A nanobody against FKBP1A, mutation by mutation

The starting design is a nanobody that meets the peptidyl-prolyl isomerase FKBP1A mainly through its CDR3 loop, with CDR2 alongside. Every structure and outcome here is computed, and none is measured.

Target sequence: MGVQVETITEGDGRTFPKKGQTVVVHYVGSLENGKKFDSSRDRNKPFKFIIGRCEVIRGWEEGVAQMSVGQRARLTCSPDFAYGATGHPGIIPPNATLTFDVELLRLE

Starting nanobody: EVQLVESGGGVVQPGRSLRLSCAASGFTLSGYAIHWVRQAPGKGLEWIGNIFLDLPPYYNPSLKSLVTISRDDSTNTLYLQMNSLRAEDTAIYYCAREDLNIGRRYIIFDYWGKGTLVTVSS

The predicted pose of the binder on its target:
Amino acid sequence: MGVQVETITEGDGRTFPKKGQTVVVHYVGSLENGKKFDSSRDRNKPFKFIIGRCEVIRGWEEGVAQMSVGQRARLTCSPDFAYGATGHPGIIPPNATLTFDVELLRLE
Amino acid sequence: EVQLVESGGGVVQPGRSLRLSCAASGFTLSGYAIHWVRQAPGKGLEWIGNIFLDLPPYYNPSLKSLVTISRDDSTNTLYLQMNSLRAEDTAIYYCAREDLNIGRRYIIFDYWGKGTLVTVSS
Repeated sequence: MGVQVETITEGDGRTFPKKGQTVVVHYVGSLENGKKFDSSRDRNKPFKFIIGRCEVIRGWEEGVAQMSVGQRARLTCSPDFAYGATGHPGIIPPNATLTFDVELLRLE
Repeated sequence: EVQLVESGGGVVQPGRSLRLSCAASGFTLSGYAIHWVRQAPGKGLEWIGNIFLDLPPYYNPSLKSLVTISRDDSTNTLYLQMNSLRAEDTAIYYCAREDLNIGRRYIIFDYWGKGTLVTVSS
């Protein structure tokens, strides 16, 4: 249960997100069966959020906080760290485990 | 440059059917999650349903038997078919584009149409 962070590409190992910072990422989200449901890379537009403000699912709050700038990692989020029993109607089914390929581009 | 324009509203008698249209420009509908939402006089917003990529449309359970959402990719137009209309279906009907970033906790709409008024009156 929770979030697993598996490094794909090492970051700088020094620059980690702090609460209140704007985090800039690229990501690809997939269901457990590998089906892609969203990609900021396909939109060619990085996603920004303020870490520590519950703007994103818990798996991202906790998982991205463990990443350093430049790191690309696979985040595997259990349902309770993602969208739980509710899901995201029409997009993510109830009780889905989600996998994200996340690259931490920069902090602002 | 991004626009959503609803049409097809008007005055209809109870029990009749009505099809609303949402014409999109400045982006391709099939690449986004697009929603129908309505607001009855003096009430808050009520979500009707959405359509996303090649997935079947998903509906508010309380309205599922009364509505059908479809999309025509050749004309970049979204439709809402409503059947057996009742006075309580009187509302302004909007189509709205979701700013889909699936790490995000909340559904956020970045573009809305102006709405089309449906009045169900005898």

Numbering is sequential along each chain, without an antibody scheme. Binder residues 100 to 105 form backbone hydrogen bonds with the target, and Ile102 sits among its aromatic side chains. Each design is compared with the parent sequence, the best so far, which changes only when beaten. Mutated residues are always the binder's, and the residues they touch are the target's.

1. Problem: Tyr58 rests on the target's Pro89 and Gly90, Gly103 shares a backbone hydrogen bond with Ile57, and Arg104 touches Phe47 while its backbone bonds to Tyr83. Would Tyr58 to Arg, Gly103 to Lys and Arg104 to Ala outcompete the parent sequence? Solution: No, the design is predicted to lose badly. No reliable pose emerges. Lysine may not fit where glycine does, though any of the three mutations could be responsible.

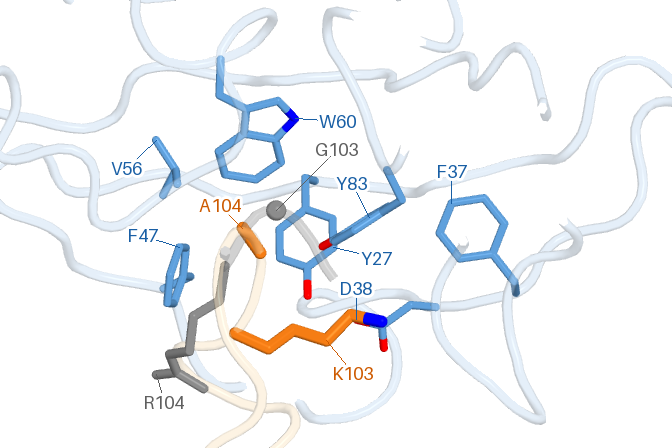
Gly103 to Lys and Arg104 to Ala are overlaid on the parent pose, with old side chains gray, new ones orange, and target residues including Phe47, Trp60 and Tyr83 blue. Dashes in these pictures mark polar contacts in a single prediction; the text follows the consensus of the predictions, so the two can differ.

2. Problem: Leu100 contacts the target's Asp38, Arg43 and Ile91, Gly103 bonds to Ile57, and Arg105 lies along Cys54, Glu55 and Val56. With Leu100 to Ile, Gly103 to Tyr and Arg105 to His, does the binder hold on more tightly? Solution: Seemingly not; its predicted grip loosens. Its placement is uncertain, perhaps because a ring at 103 crowds the backbone's approach.

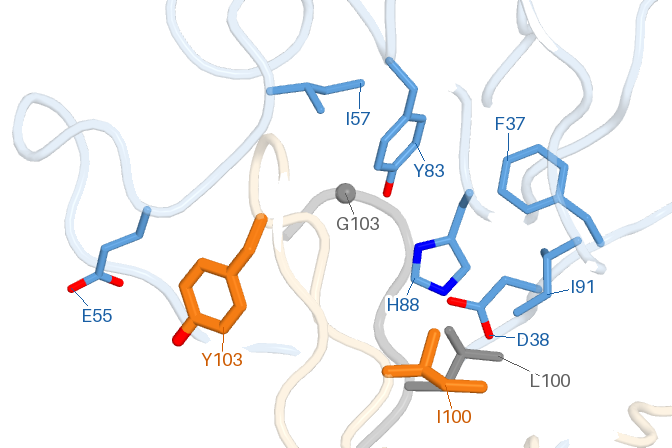
Leu100 to Ile and Gly103 to Tyr appear with the target's Asp38, Ile57 and Ile91.

3. Problem: Asn50 hydrogen-bonds to the backbone of the target's Pro89, and Arg104 contacts Phe47 and Tyr83. What would you anticipate from Asn50 to Leu with Arg104 to Asp? Solution: A decline in predicted binding, with no dependable pose. Leucine's side chain cannot hydrogen-bond and aspartate offers less packing surface, so either may contribute.

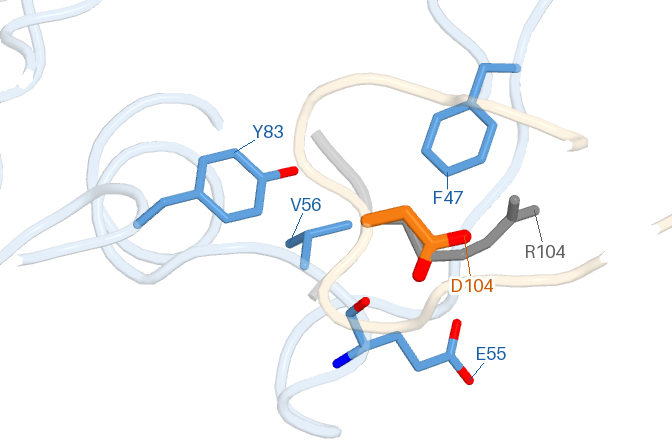
Arg104 to Asp appears with the target's Phe47, Glu55 and Tyr83.

4. Problem: Ile102 nestles among the target's Phe37, Asp38, His88, Ile92 and Phe100, while Arg104 leans on Phe47. Would Ile102 to Val with Arg104 to Asn outcompete the parent sequence? Solution: No, it is expected to lose. The pose is unresolved, so contacts cannot tell us which shortened side chain matters.

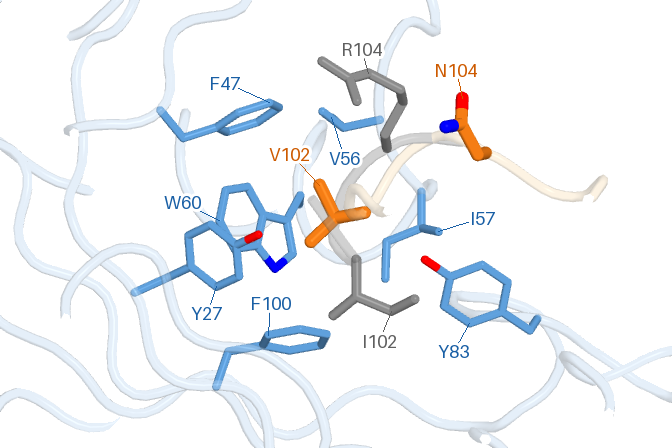
Ile102 to Val and Arg104 to Asn are shown with the target's Phe47, Tyr83 and Phe100.

5. Problem: Phe52 touches the target's Ile91, Asn101 contacts Arg43 and Phe47, and Ile102 presses against Phe37, Phe100 and their neighbors. Do Phe52 to Tyr, Asn101 to His and Ile102 to Gly tighten the hold? Solution: Seemingly yes; predicted binding improves, and this becomes the parent sequence. Tyr52 keeps Ile91 and adds a hydrogen bond to Phe37's backbone, while His101 keeps both partners. Gly102 gives up the packing but retains backbone bonds to Tyr27, Asp38 and Tyr83. The new hydroxyl or a less crowded loop may help, but neither is isolated.

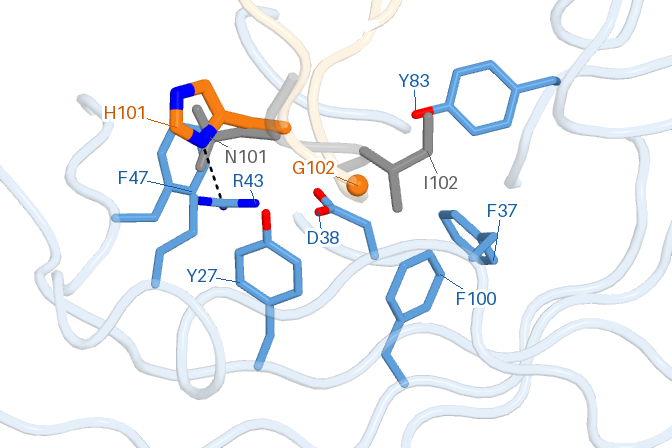
Ile102 to Gly and Asn101 to His appear with the target's Tyr27, Asp38 and Arg43.

6. Problem: Asn50 bonds to the target's Pro89, Gly102 bonds to Tyr27, Asp38 and Tyr83, and Tyr106 grazes Cys54. What would you expect from Asn50 to Val, Gly102 to Gln and Tyr106 to Arg? Solution: A steep decline in computed binding, without a trustworthy pose. Losing asparagine's bond or placing a polar amide among aromatic rings could each be costly.

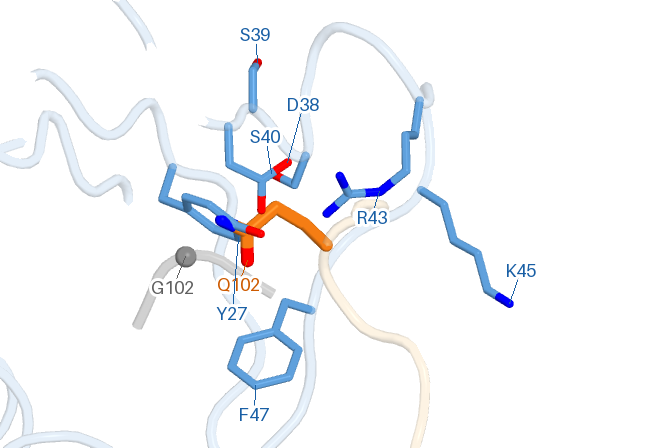
Gly102 to Gln is overlaid on the parent pose near the target's Tyr27, Asp38 and Arg43.

7. Problem: Asn50 and Gly103 bond to the target's backbone at Pro89 and Ile57, respectively. Would Asn50 to Arg with Gly103 to Val beat the parent sequence? Solution: No, it is predicted to fall far behind. No clear binding mode appears. Branched valine may resist a backbone shape that glycine allows, and arginine may be too long to replace asparagine.

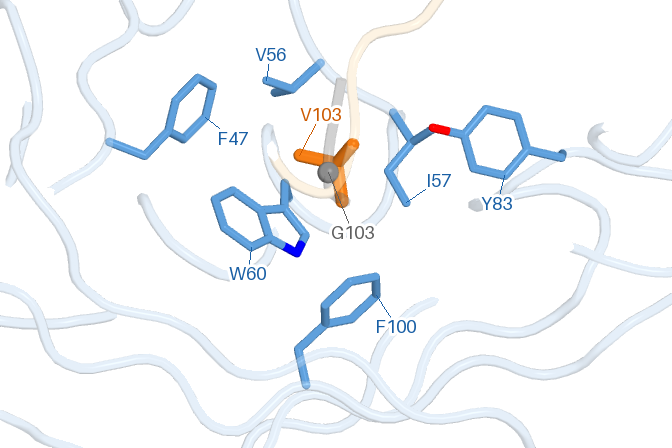
Gly103 to Val is shown with the target's Val56, Ile57 and Trp60.

8. Problem: Leu53 has no lasting contact, while His101 bonds to the target's Arg43 and touches Phe47. Do Leu53 to Arg and His101 to Asp give a firmer grip? Solution: Seemingly not; the modelled grip loosens. Arg53 forms a salt bridge with Asp42 but approaches positive Arg43. Asp101 pairs with Arg43 and bonds to Tyr27 but approaches negative Asp38. The binder's Gly102 also loses its bond to Tyr83. On this mixed-charge surface, repulsion may outweigh the new attractions.

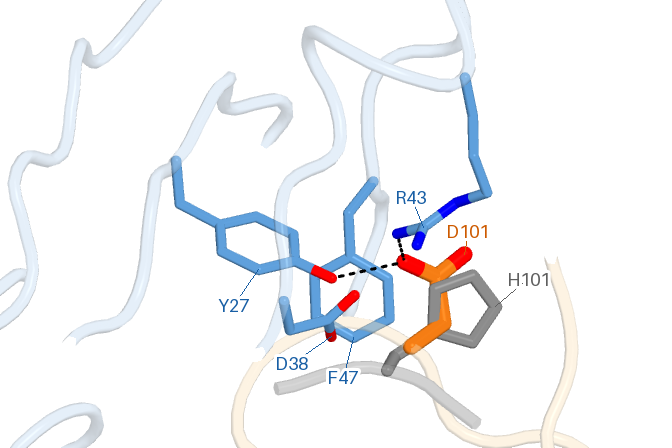
His101 to Asp appears with the target's Tyr27, Asp38, Arg43 and Phe47.

9. Problem: Leu100 rests against the target's Ile91. If you tried Leu100 to Pro, what would you anticipate? Solution: A large decline in predicted binding, with no settled pose. Proline restricts the backbone and removes its amide hydrogen, so it probably distorts the loop.

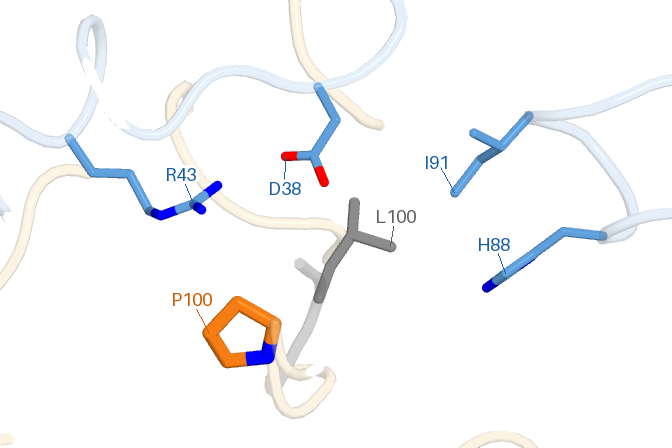
Leu100 to Pro is shown with the target's Asp38, His88 and Ile91.

10. Problem: His101 contacts the target's Arg43 and Phe47, and Gly103 bonds to Ile57. Would His101 to Glu with Gly103 to Trp outcompete the parent sequence? Solution: No, it is expected to lose heavily. The binder cannot be placed reliably. Bulk at 103 and an acid near the target's Asp38 are both plausible causes.

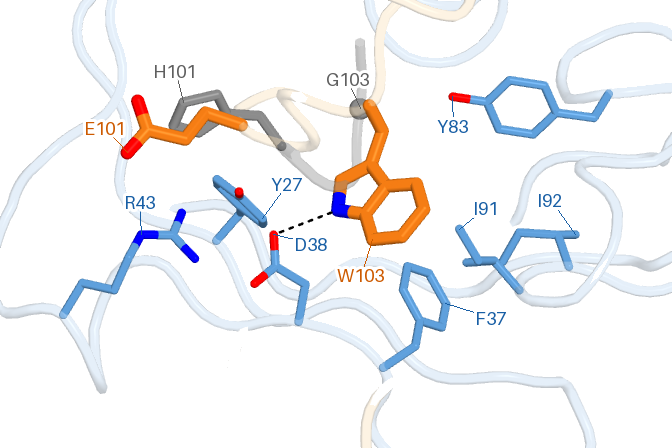
Gly103 to Trp and His101 to Glu appear with the target's Asp38, Arg43 and Tyr83.

11. Problem: Leu55 brushes the target's Lys35 and Gly90, and Gly102 bonds to Tyr27, Asp38 and Tyr83. Do Leu55 to Tyr and Gly102 to His strengthen the hold? Solution: Seemingly not; the predicted hold weakens greatly, and the pose is doubtful. Histidine may disturb those backbone bonds, though the tyrosine's share is unknown.

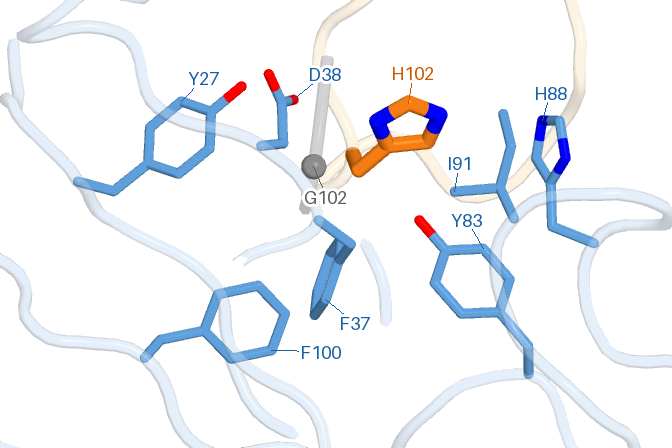
Gly102 to His is shown with the target's Tyr27, Phe37 and Phe100.

12. Problem: Leu100 touches the target's Ile91, and Arg104's backbone bonds to Tyr83. What would you expect from Leu100 to Ile with Arg104 to Ser? Solution: A decline in modelled binding. Both contacts survive, Ile100 adds Asp38, and the binder's Asp54 and Leu55 engage the target's Lys35. However, the binder's Arg105 loses its bond to Cys54's backbone. These mixed changes do not clearly explain the result.

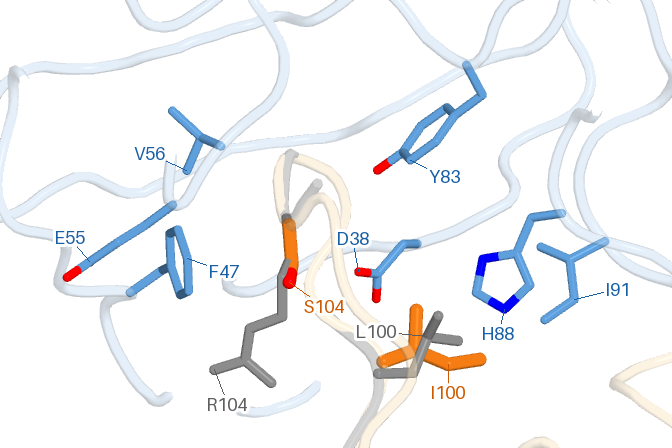
Leu100 to Ile and Arg104 to Ser appear with the target's Asp38, Tyr83 and Ile91.

13. Problem: Gly102 meets the target's Tyr27, Asp38 and Tyr83 through backbone bonds alone. Would Gly102 to Ala outcompete the parent sequence? Solution: Yes, it is predicted to win, and it becomes the parent sequence. Ala102 drops the Tyr83 bond but fits against Tyr27, Phe37, Asp38 and Phe100, and the binder's His101 gains a bond to Tyr27. The methyl group probably fills a small hydrophobic space without displacing the loop.

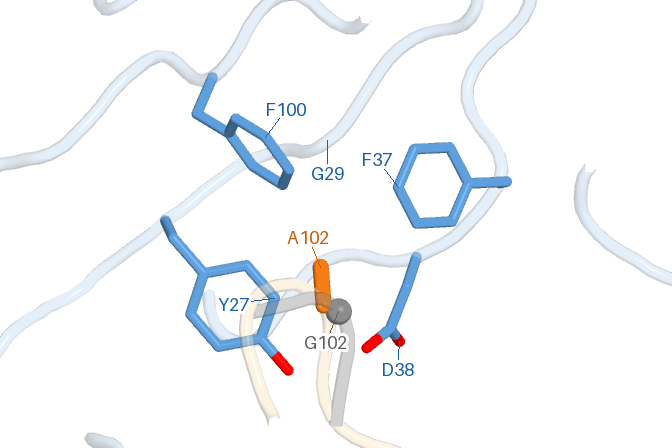
Gly102 to Ala is shown with the target's Tyr27, Phe37, Asp38 and Phe100.

14. Problem: Ile107 lies against the target's His88. Does Ile107 to Arg hold the target more tightly? Solution: Seemingly not; the computed grip loosens sharply. Arg107 keeps His88 and bonds to Pro89's backbone, but the binder's Trp47 and Arg105 lose their packing against Pro89 and Cys54, respectively. The long, charged side chain may unsettle the wider interface.

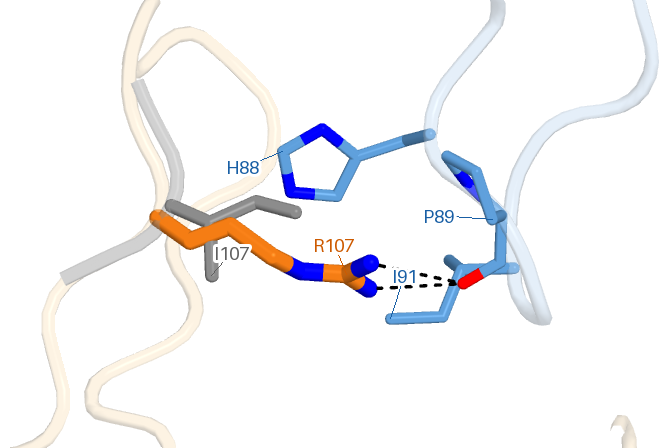
Ile107 to Arg appears with the target's His88, Pro89 and Ile91.

15. Problem: Ala102 sits against the target's Tyr27, Phe37, Asp38 and Phe100. What would you anticipate from Ala102 to Trp? Solution: A decline in predicted binding. Tryptophan reaches further, to residues including Leu31, Ile91 and Leu98, and its backbone bonds to Tyr83 in place of Tyr27. Meanwhile the binder's Arg105 loses its bonds to Cys54 and Val56. Accommodating the ring probably shifts the loop at a cost the extra packing cannot repay.

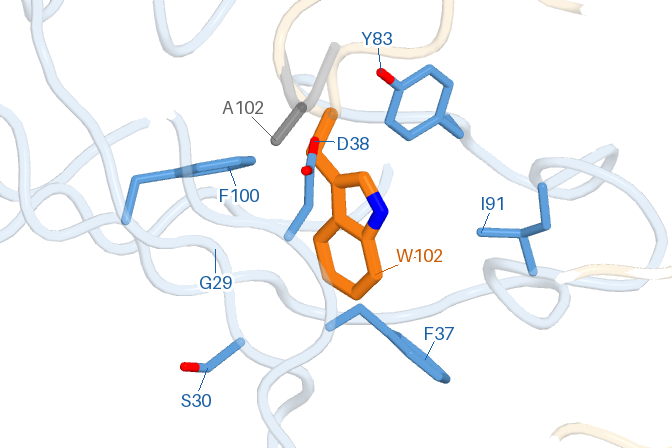
Ala102 to Trp is shown with the target's Gly29, Phe37, Ile91 and Phe100.

16. Problem: His101 contacts the target's Tyr27, Arg43 and Phe47, and Ala102 touches Tyr27, Phe37, Asp38 and Phe100. Would His101 to Asp with Ala102 to Leu beat the parent sequence? Solution: No, it is predicted to lose by a wide margin. Asp101 again forms a salt bridge with Arg43 while lying near Asp38. Leu102 reaches Ile92 but no longer packs against Tyr27 or Phe100. Repulsion and poorer fit may combine.

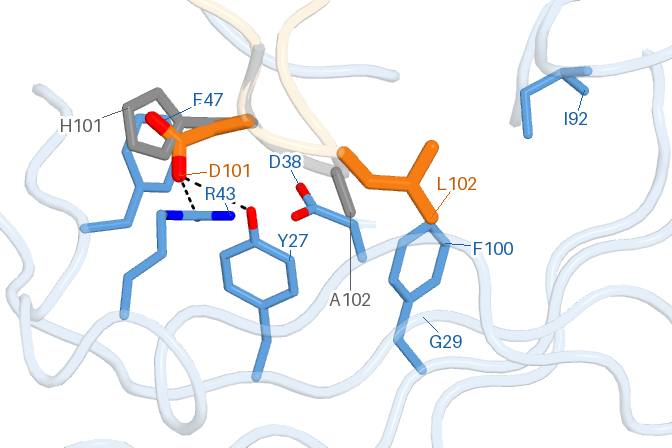
Ala102 to Leu and His101 to Asp appear with the target's Asp38, Arg43 and Ile92.

17. Problem: Tyr52 contacts the target's Phe37 and Ile91, His101 bonds to Tyr27 and Arg43, and Ala102 occupies the aromatic pocket. Do Tyr52 to Ile, His101 to Asp and Ala102 to Arg tighten the grip? Solution: Seemingly not; the predicted grip is far weaker, with no credible pose. A buried charge at 102, repulsion at 101 and the missing hydroxyl at 52 are all candidates.

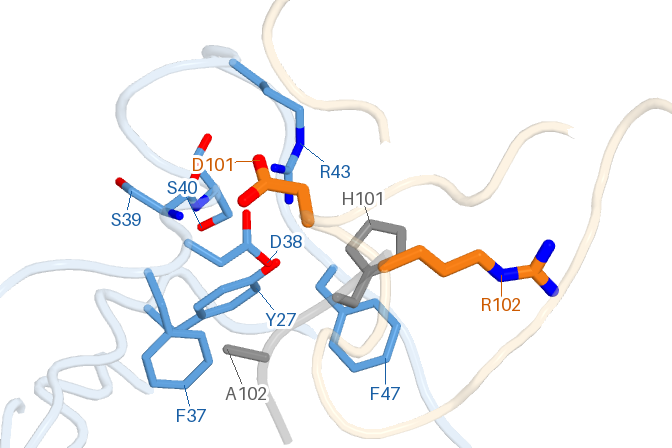
Ala102 to Arg and His101 to Asp are overlaid on the parent pose near the target's Tyr27, Asp38 and Arg43.

18. Problem: Tyr58 rests on the target's Pro89 and Gly90, Glu98 bonds to His88, and Arg105 bonds to the backbone from Cys54 to Val56. What would you expect from Tyr58 to Trp, Glu98 to Asp and Arg105 to Gly? Solution: A large decline in computed binding, with the pose left uncertain. Removing arginine's side chain may release an anchor, and aspartate may fall short of His88.

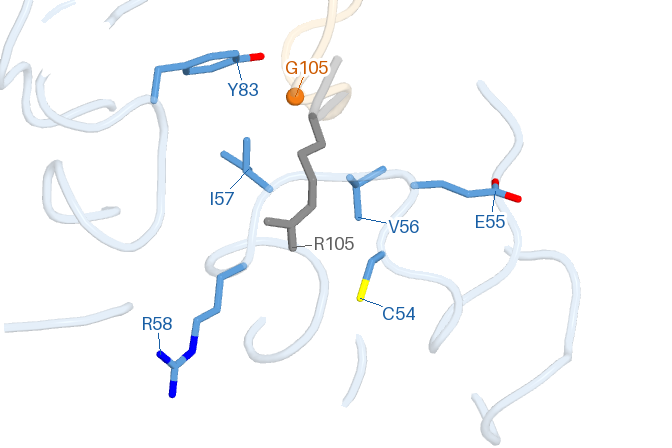
Arg105 to Gly is shown with the target's Cys54, Glu55 and Val56.

19. Problem: Leu53 has no stable partner, and Leu55 skims the target's Lys35 and Gly90. Would Leu53 to Arg with Leu55 to Phe outcompete the parent sequence? Solution: Yes, it is predicted to win, and both mutations are kept. Arg53 bonds to the backbone of Lys36 and Phe37, while Phe55 settles against Leu31, Lys35, Phe37 and Ile91. The binder's Asp54 gains a salt bridge with Lys35, although its Trp47 leaves Pro89. Fuller engagement of CDR2 is the likely reason, with neither mutation separately credited.

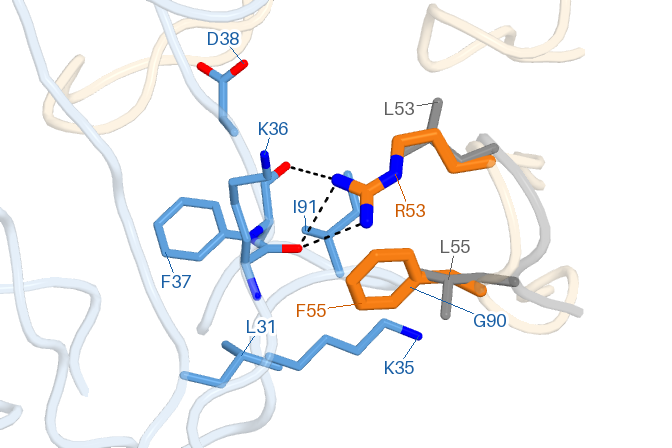
Leu55 to Phe and Leu53 to Arg appear with the target's Leu31, Lys35, Lys36 and Phe37.

Design 19 is the best overall and is predicted to bind far better than the start. It carries Phe52 to Tyr, Leu53 to Arg, Leu55 to Phe, Asn101 to His and Ile102 to Ala.

Final nanobody: EVQLVESGGGVVQPGRSLRLSCAASGFTLSGYAIHWVRQAPGKGLEWIGNIYRDFPPYYNPSLKSLVTISRDDSTNTLYLQMNSLRAEDTAIYYCAREDLHAGRRYIIFDYWGKGTLVTVSS

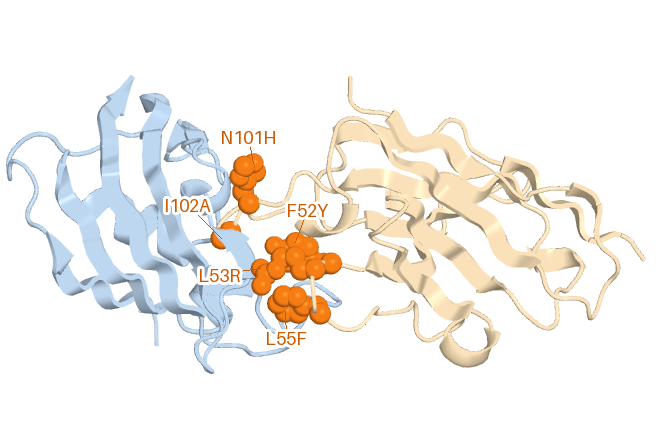
The final complex shows the target in pale blue and the binder in pale orange, with side chains that differ from the start as orange spheres.

What, then, does FKBP1A want from a binder? The predictions favor a CDR3 whose backbone, from 102 to 105, hydrogen-bonds to the target's Tyr27, Asp38, Glu55, Ile57 and Tyr83. Binder position 102 prefers a small hydrophobic side chain, with alanine beating both glycine and tryptophan. Glycine looks safest at 103, as do Asn50, Arg104 and Arg105, although these are only ever replaced alongside other mutations. Histidine at 101 suits the space between the target's Tyr27, Arg43 and Phe47, while the binder's Tyr58, Glu98 and Ile107 cover the target's His88 to Gly90.

In CDR2, the predictions favor hydrogen-bond donors at 52 and 53 together with an aromatic ring at 55, all gathered around the target's Phe37. They disfavor proline at 100 and arginine at 107, and, less certainly, acids at 101 and bulk at 103. An added contact or salt bridge is not expected to help when it costs the binder its existing anchors.